Client: What is the target, and where does the binder sit?

Consultant: It is acylphosphatase, and the site spans a helix, the loop before it and the end of the chain. The 84-residue minibinder faces it with its second and third helices. Nothing here has been made or tested; structures and binding effects are all predictions.

Client: Here is the target: MTDETLRLTARITGVVQGVGFRYWTARKADELLLKGTVRNSADGSVELVAEGSAADVDSIVKWLHSSRAPGRVENVDFQVSDATGEFDDFRIID

And the starting binder: MAEVWREALRLSGGGPLRSPEALIVLADNLEAVLTRRGLEDREVKRAFRRIVEELYAAPEFNEAARRRFLRDFREVLEEIRRRR

Backbone model:
């Protein structure tokens, strides 16, 4: 059986640090069985790396633009590529 | 640890923490303060995430629940202190 697994890399800007954003993102990633990481960056953005099916990657991108995401997302700059398979779970990191 | 708590409260807006959302904001800021001070590790991150998941699952957010969750966050800080 061949599964297509994609890698989402996103930089999220706006009012997104200190508002619980990483916890809500991790919860959403777990719901979608995505693996990867989310972290705060020094420039005030949040960086997300997520691997999973094309449908689940699409779902978290849509969620990031939705009113359900905490704070105020002003921009999501993202790219999609083939998954590396390097993640065993989804983690909040530095 | 009192300084970590006070700094995280300040970063969280200084309000009365009367909603699940406010406590999640506090957890986010506690973790960030601990990271900047070099005091976090994988176990600390896991502990905060577990508390937040219990907060999501709580059937009601009354005063007893609020005090319980705040105590749980403080206990993570106390565990860090004891390791030192």
């Amino acid at each position: 059986m061949t599964d297509e697994t994609l890698r989402l890399t996103a930089r999220i800007t706006g009012v997104v640090q200190g508002v619980g954003f990483r916890y809500w993102t991790a919860r959403k990633a777990d719901e979608l069985l995505l693996k990867g990481t989310v972290r705060n960056s020094a420039d005030g953005s949040v960086e997300l790396v997520a691997e999973g099916s094309a449908a689940d990657v699409d779902s978290i991108v849509k969620w990031l633009h939705s009113s359900r995401a905490p704070g105020r997302v002003e921009n999501v700059d993202f790219q999609v590529s083939d998954a590396t398979g390097e993640f065993d779970d989804f983690r909040i990191i530095d | 640890m009192a300084e970590v708590w006070r700094e995280a409260l300040r970063l969280s807006g200084g309000g009365p923490l009367r909603s699940p959302e406010a406590l999640i904001v506090l957890a986010d800021n506690l973790e960030a303060v601990l990271t900047r001070r070099g005091l976090e590790d994988r176990e600390v991150k896991r502990a905060f995430r577990r508390i937040v998941e219990e907060l999501y699952a709580a059937p009601e957010f009354n005063e007893a629940a609020r005090r319980r969750f705040l105590r749980d966050f403080r206990e993570v800080l106390e565990e860090i202190r004891r390791r030192r």

Each variant mutates the incumbent, the best binder so far, and is compared with it. First, binder Ile24 rests on target Tyr23 and Trp24, while Glu31 grazes target Arg22, Tyr23 and Ile92. Would Ile24 to Val with Glu31 to Met be a step backward?

Consultant: Yes, predicted binding worsens greatly. No reliable complex emerges, and I cannot separate the mutations' effects.

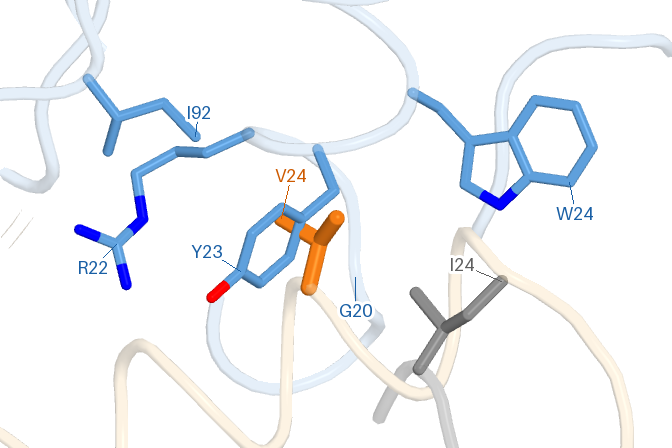
Ile24 to Val, overlaid on the incumbent's pose near target Tyr23 and Trp24, with the old side chain gray, the new one orange and target residues blue. Here and below, any dashes link polar atoms that lie close in one sampled model; the description keeps to bonds found in a majority of the models.

Client: Binder Arg49 forms a salt bridge with target Asp30 and hydrogen-bonds to the backbone of target Phe90. Is Arg49 to Asn expected to keep, gain or lose binding?

Consultant: Likely to lose a great deal. The binder's placement becomes uncertain, perhaps because short, neutral Asn replaces neither interaction.

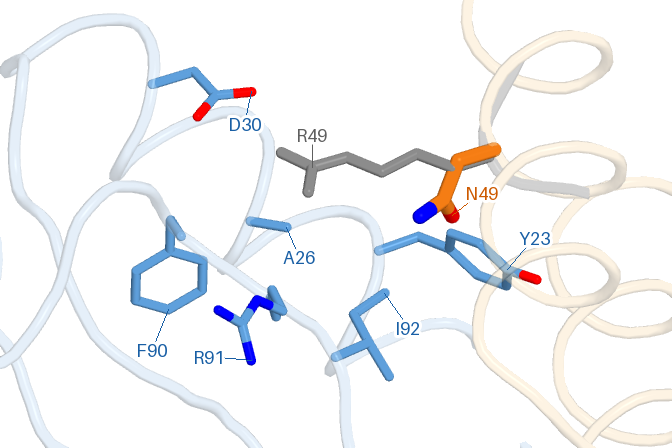
Arg49 to Asn, overlaid on the incumbent's pose near target Asp30 and Phe90.

Client: Binder Thr35 lies against target Asp94; Val76, in the fourth helix, has no lasting target contact. Does Thr35 to Arg with Val76 to Tyr reduce affinity?

Consultant: Yes, predicted affinity drops sharply, with no dependable pose. Either larger side chain might cause crowding, at the interface or within the binder.

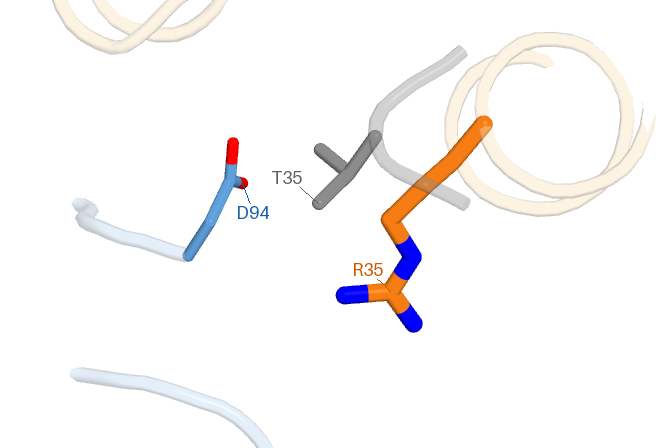
Thr35 to Arg beside target Asp94.

Client: In the binder's third helix, Phe48 brushes target Tyr23, and Tyr56 leans on target Trp24 and Arg27. Is binding better after Phe48 to Gly with Tyr56 to Phe, or not?

Consultant: Far better in the prediction, making this the incumbent. Both positions keep the same partners, so their contacts do not explain the gain. Removing bulk at 48 may let the helix settle more comfortably.

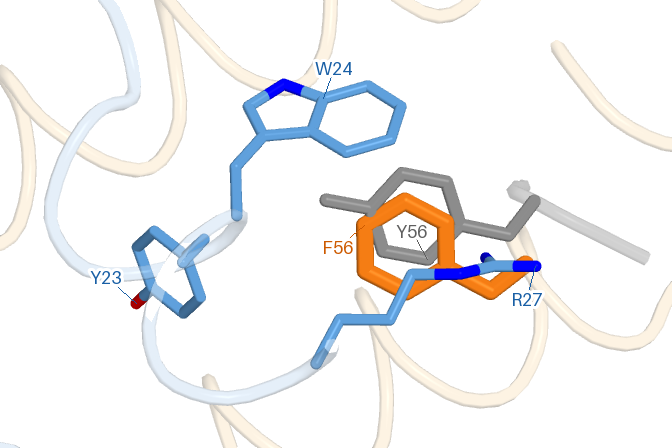
Tyr56 to Phe with target Tyr23, Trp24 and Arg27.

Client: Binder Glu21, in the second helix, only skims target Trp24. Would Glu21 to Asn be a step backward?

Consultant: Yes, modelled binding is much worse. Asn skims the same residue, so the contacts leave this unexplained.

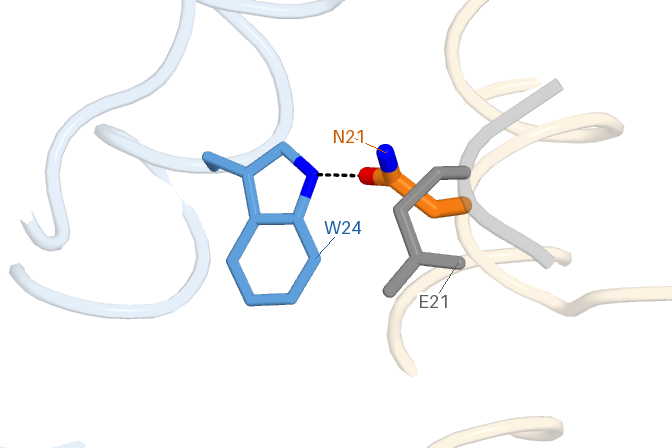
Glu21 to Asn beside target Trp24.

Client: Binder Ile24 sits on target Tyr23 and Trp24; Lys45 touches target Ile93 and pairs with its Asp94. Should Ile24 to Thr with Lys45 to Tyr keep, gain or lose binding?

Consultant: It is expected to lose heavily, leaving no trustworthy pose. A polar group against the aromatic rings or the missing positive charge could be responsible.

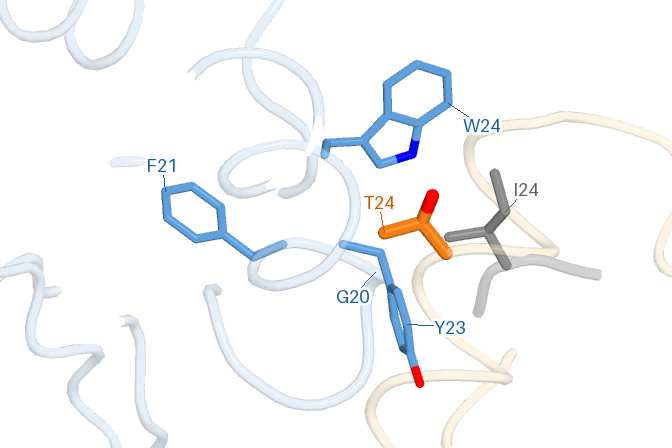
Ile24 to Thr, overlaid on the incumbent's pose near target Tyr23 and Trp24.

Client: Binder Arg49 still holds target Asp30 and the Phe90 backbone. Does Arg49 to Phe reduce affinity?

Consultant: No, predicted affinity increases, and this becomes the incumbent. The binder shifts, laying Phe49 against target Tyr23, Ala26, Arg27 and Asp30, with its backbone hydrogen-bonded to Tyr23. Binder Asp28 trades hydrogen bonds to the target backbone at Val19 and Gly20 for others at Arg22 and Tyr23. Nonpolar packing plausibly repays the lost salt bridge in a way Asn cannot.

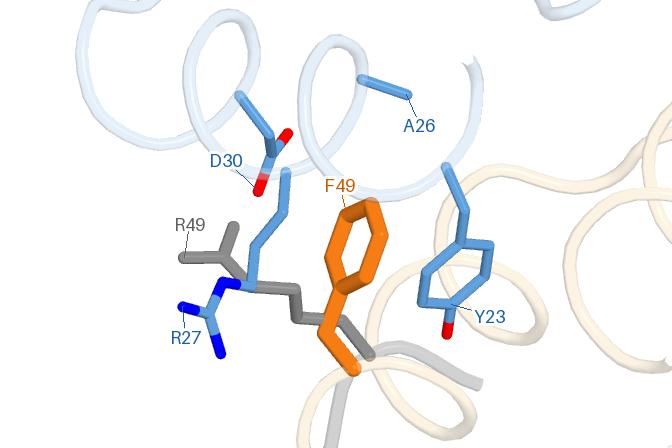
Arg49 to Phe with target Tyr23, Ala26, Arg27 and Asp30, the old binder overlaid on the new pose.

Client: The backbone of binder Gly48 now hydrogen-bonds to target Tyr23. Is binding better after Gly48 to Phe, or not?

Consultant: It is predicted to be far worse. That bond disappears, the binder shifts, and its Asp28 returns to the earlier backbone partners. This suggests a ring at 48 keeps the helix from closing on target Tyr23.

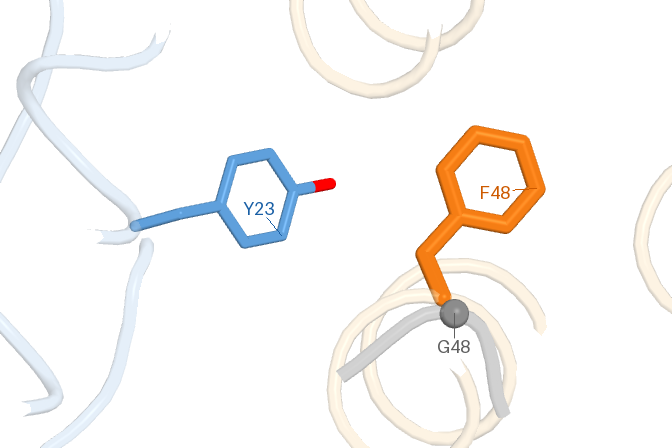
Gly48 to Phe beside target Tyr23, the old binder overlaid on the new pose.

Client: Besides its backbone partners, binder Asp28 has a salt bridge to target Arg22, while Phe49 covers the target helix. Would Asp28 to Ala with Phe49 to Glu be a step backward?

Consultant: Yes, a large one for computed binding, with no clear docking position. Ala cannot make those polar bonds, and Glu may repel target Asp30; either could suffice.

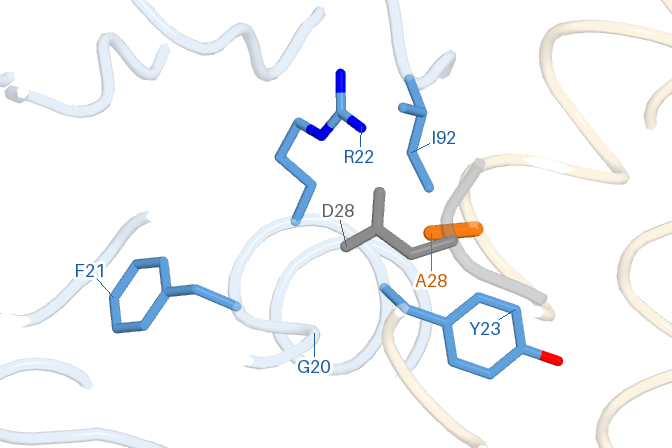
Asp28 to Ala, overlaid on the incumbent's pose near target Gly20, Arg22 and Tyr23.

Client: Binder Glu53 hardly reaches target Arg27. Is Glu53 to Asp expected to keep, gain or lose binding?

Consultant: Likely to keep it, so the incumbent stays. Asp forms a salt bridge with that arginine, but the cost of shedding water may cancel the benefit.

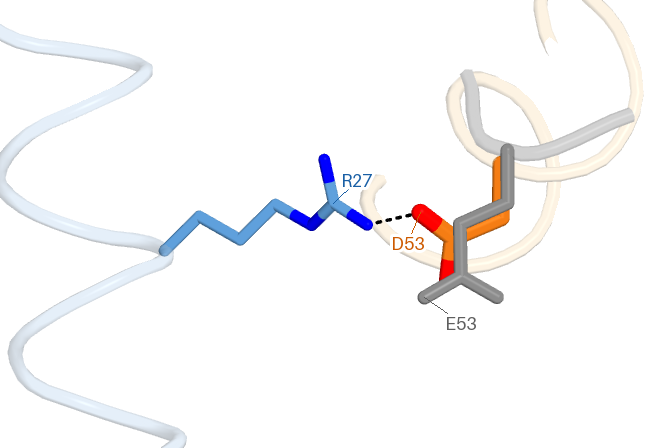
Glu53 to Asp beside target Arg27.

Client: Binder Ile24 meets target Tyr23 and Trp24, and Phe49 still lies along the target helix. Does Ile24 to Val with Phe49 to Ala reduce affinity?

Consultant: No, modelled affinity rises, and both mutations enter the incumbent. Val keeps both aromatic partners, while Ala scarcely touches the target. Binder Glu31 gains a salt bridge to target Arg27 and binder Arg42 reaches target Asp89, though binder Arg46 loses its bridge to target Asp30. The smaller residue at 49 may permit this rearrangement, but neither mutation is isolated.

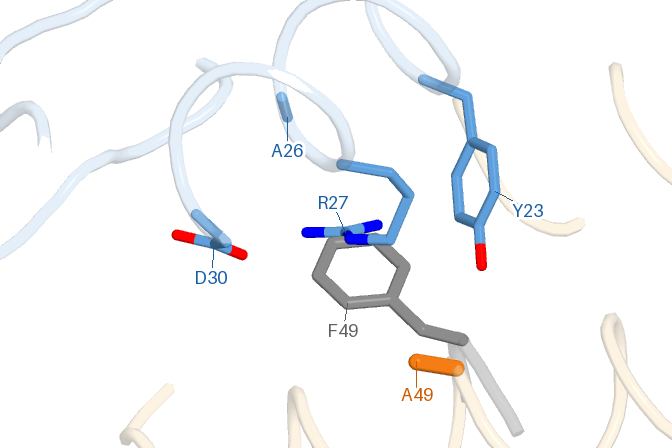
Phe49 to Ala with target Tyr23, Ala26, Arg27 and Asp30.

Client: Binder Arg42 now touches target Asp89, and Phe56 rests on target Trp24. Is binding better after Arg42 to Tyr with Phe56 to Leu, or not?

Consultant: Much worse, by prediction, and no convincing complex forms. Losing either the charge near that aspartate or the contact between rings might matter.

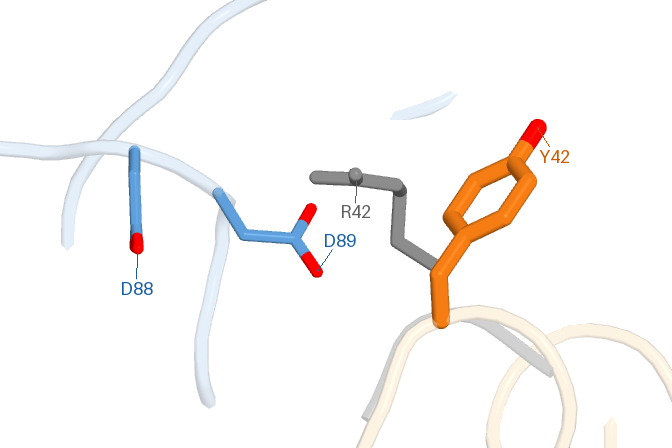
Arg42 to Tyr, overlaid on the incumbent's pose near target Asp88 and Asp89.

Client: Binder Glu31 pairs with target Arg27 and touches its Ile92; Asn62, in a binder loop, has no regular target partner. Would Glu31 to Met with Asn62 to Gly be a step backward?

Consultant: Yes, predicted binding falls steeply, leaving the pose unresolved. Both variants with Met31 fare badly, hinting that the carboxylate matters, although each carries another mutation.

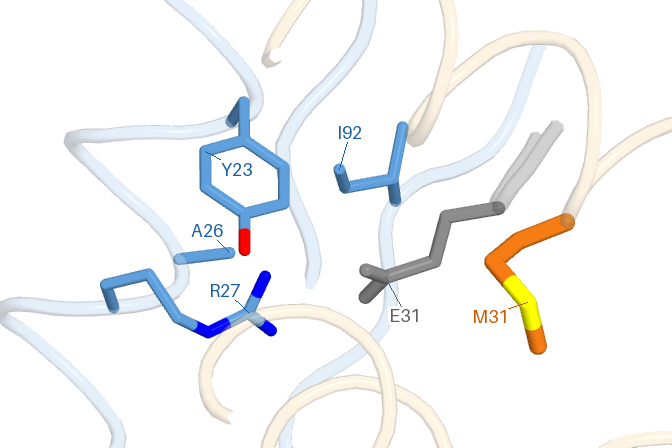
Glu31 to Met, overlaid on the incumbent's pose near target Arg27 and Ile92.

Client: Binder Asn29 hydrogen-bonds to target Arg22, and Glu31 retains its bridge to target Arg27. Should Asn29 to Thr with Glu31 to Tyr keep, gain or lose binding?

Consultant: A large loss is expected, with no reliable placement. Disturbing links to both arginines is a plausible cause.

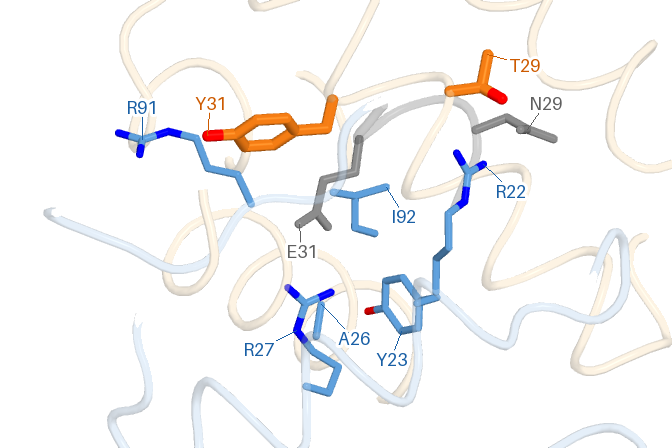
Asn29 to Thr and Glu31 to Tyr, overlaid on the incumbent's pose near target Arg22, Arg27 and Ile92.

Client: Binder Asp28 bonds to target Arg22 and Tyr23, while Gly48 now just brushes that tyrosine. Does Asp28 to Glu with Gly48 to Phe reduce affinity?

Consultant: Yes, computed affinity decreases. Glu keeps the salt bridge and hydrogen bonds, adding one to the backbone of target Phe21, while the binder's new ring makes little contact. I suspect Phe48, given its effect alone, but Glu may contribute.

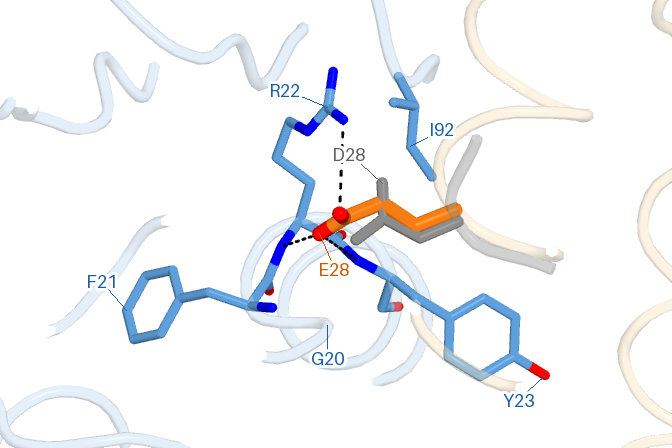
Asp28 to Glu with target Gly20, Phe21, Arg22 and Tyr23.

Client: Binder Val24 nestles against target Tyr23 and Trp24, and Asn29 bonds to target Arg22. Is binding better after Val24 to Ala with Asn29 to Trp, or not?

Consultant: Far worse in the prediction, without a credible pose. Ala may be too small to cover the rings, or Trp too bulky for its polar surroundings.

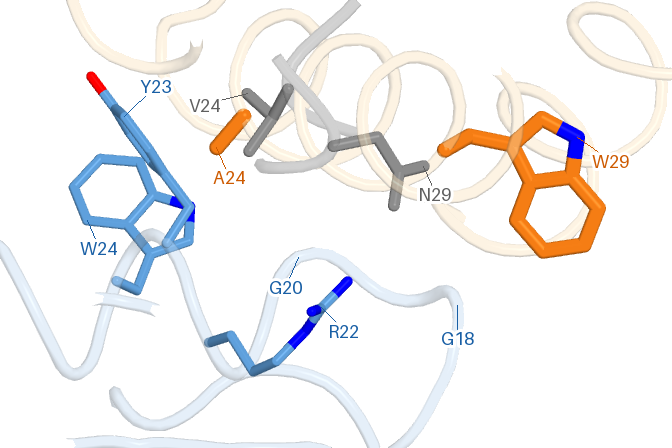
Val24 to Ala and Asn29 to Trp with target Arg22, Tyr23 and Trp24.

Client: Binder Val25 touches target Val19; Thr35 fits against target Arg91 and Ile92, hydrogen-bonding to the latter's backbone. Would Val25 to Phe with Thr35 to Tyr be a step backward?

Consultant: Yes, modelled binding worsens greatly, and the arrangement becomes uncertain. One or both positions may lack room for a ring.

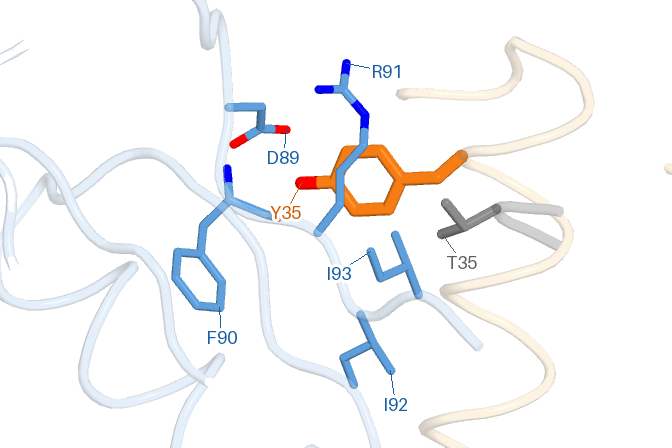
Thr35 to Tyr, overlaid on the incumbent's pose near target Arg91 and Ile92.

Client: Binder Pro16, in a loop, has no consistent target contact, while Thr35 holds that same target strand. Is Pro16 to Asp with Thr35 to Arg expected to keep, gain or lose binding?

Consultant: Likely to lose a lot. Asp16 still finds no partner, and Arg35 pairs with target Asp94 but approaches the target's positive Arg22. The binder shifts, its Val24 leaving target Trp24 and its Asp28 losing the hydrogen bond to target Arg22's backbone. Arg35 may displace it, though neither variant with that mutation isolates it.

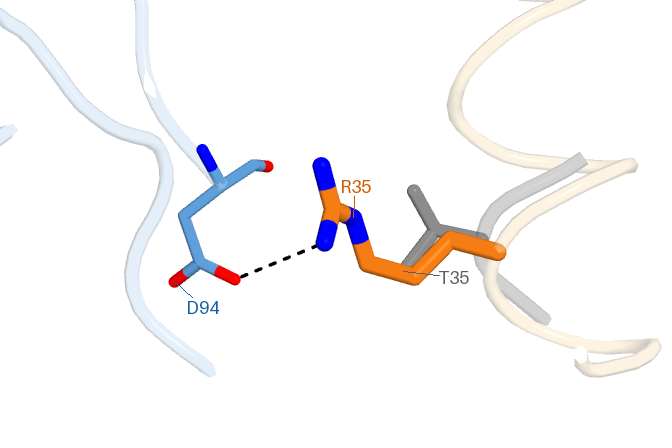
Thr35 to Arg beside target Asp94, the old binder overlaid on the new pose.

Client: Which design is best overall?

Consultant: The incumbent carrying Ile24 to Val, Phe48 to Gly, Arg49 to Ala and Tyr56 to Phe, predicted to bind far better than the start: MAEVWREALRLSGGGPLRSPEALVVLADNLEAVLTRRGLEDREVKRAGARIVEELFAAPEFNEAARRRFLRDFREVLEEIRRRR

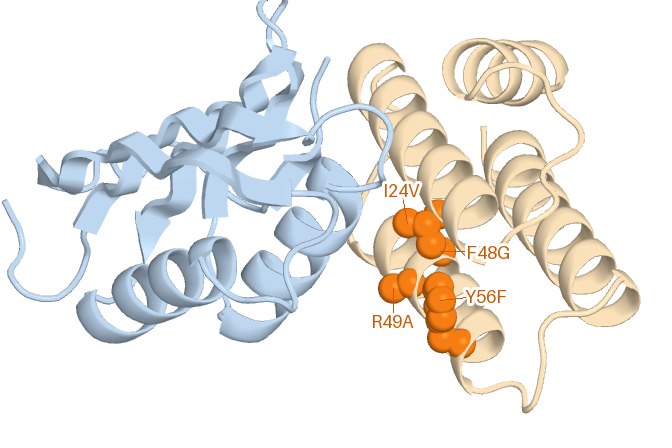
The final complex, target pale blue and binder pale orange, with side chains that differ from the start as orange spheres.

Client: What does this target want from a binder?

Consultant: The predictions favor nonpolar cover for target Tyr23 and Trp24, supplied by binder Val24, Ala27, Val52 and Phe56, with binder Val25 on target Val19. Around that patch they favor polar partners: binder Asp28 and Asn29 for target Arg22, binder Glu31 for target Arg27, and compact binder Thr35 for the backbone of target Ile92. The binder's positive Arg36, Arg42 and Lys45 meet the target's acidic Asp94, Asp89 and Asp30.

On the binder, they also favor Gly at 48, a nonpolar residue at 49, and Glu over Asn at 21, despite its faint contact. They argue against Phe48 and Asn49 and, less certainly because those mutations come in pairs, against Ala or Thr at 24, bulky residues at 25, 29 or 35, and removing the charges at 28, 31, 42 or 45.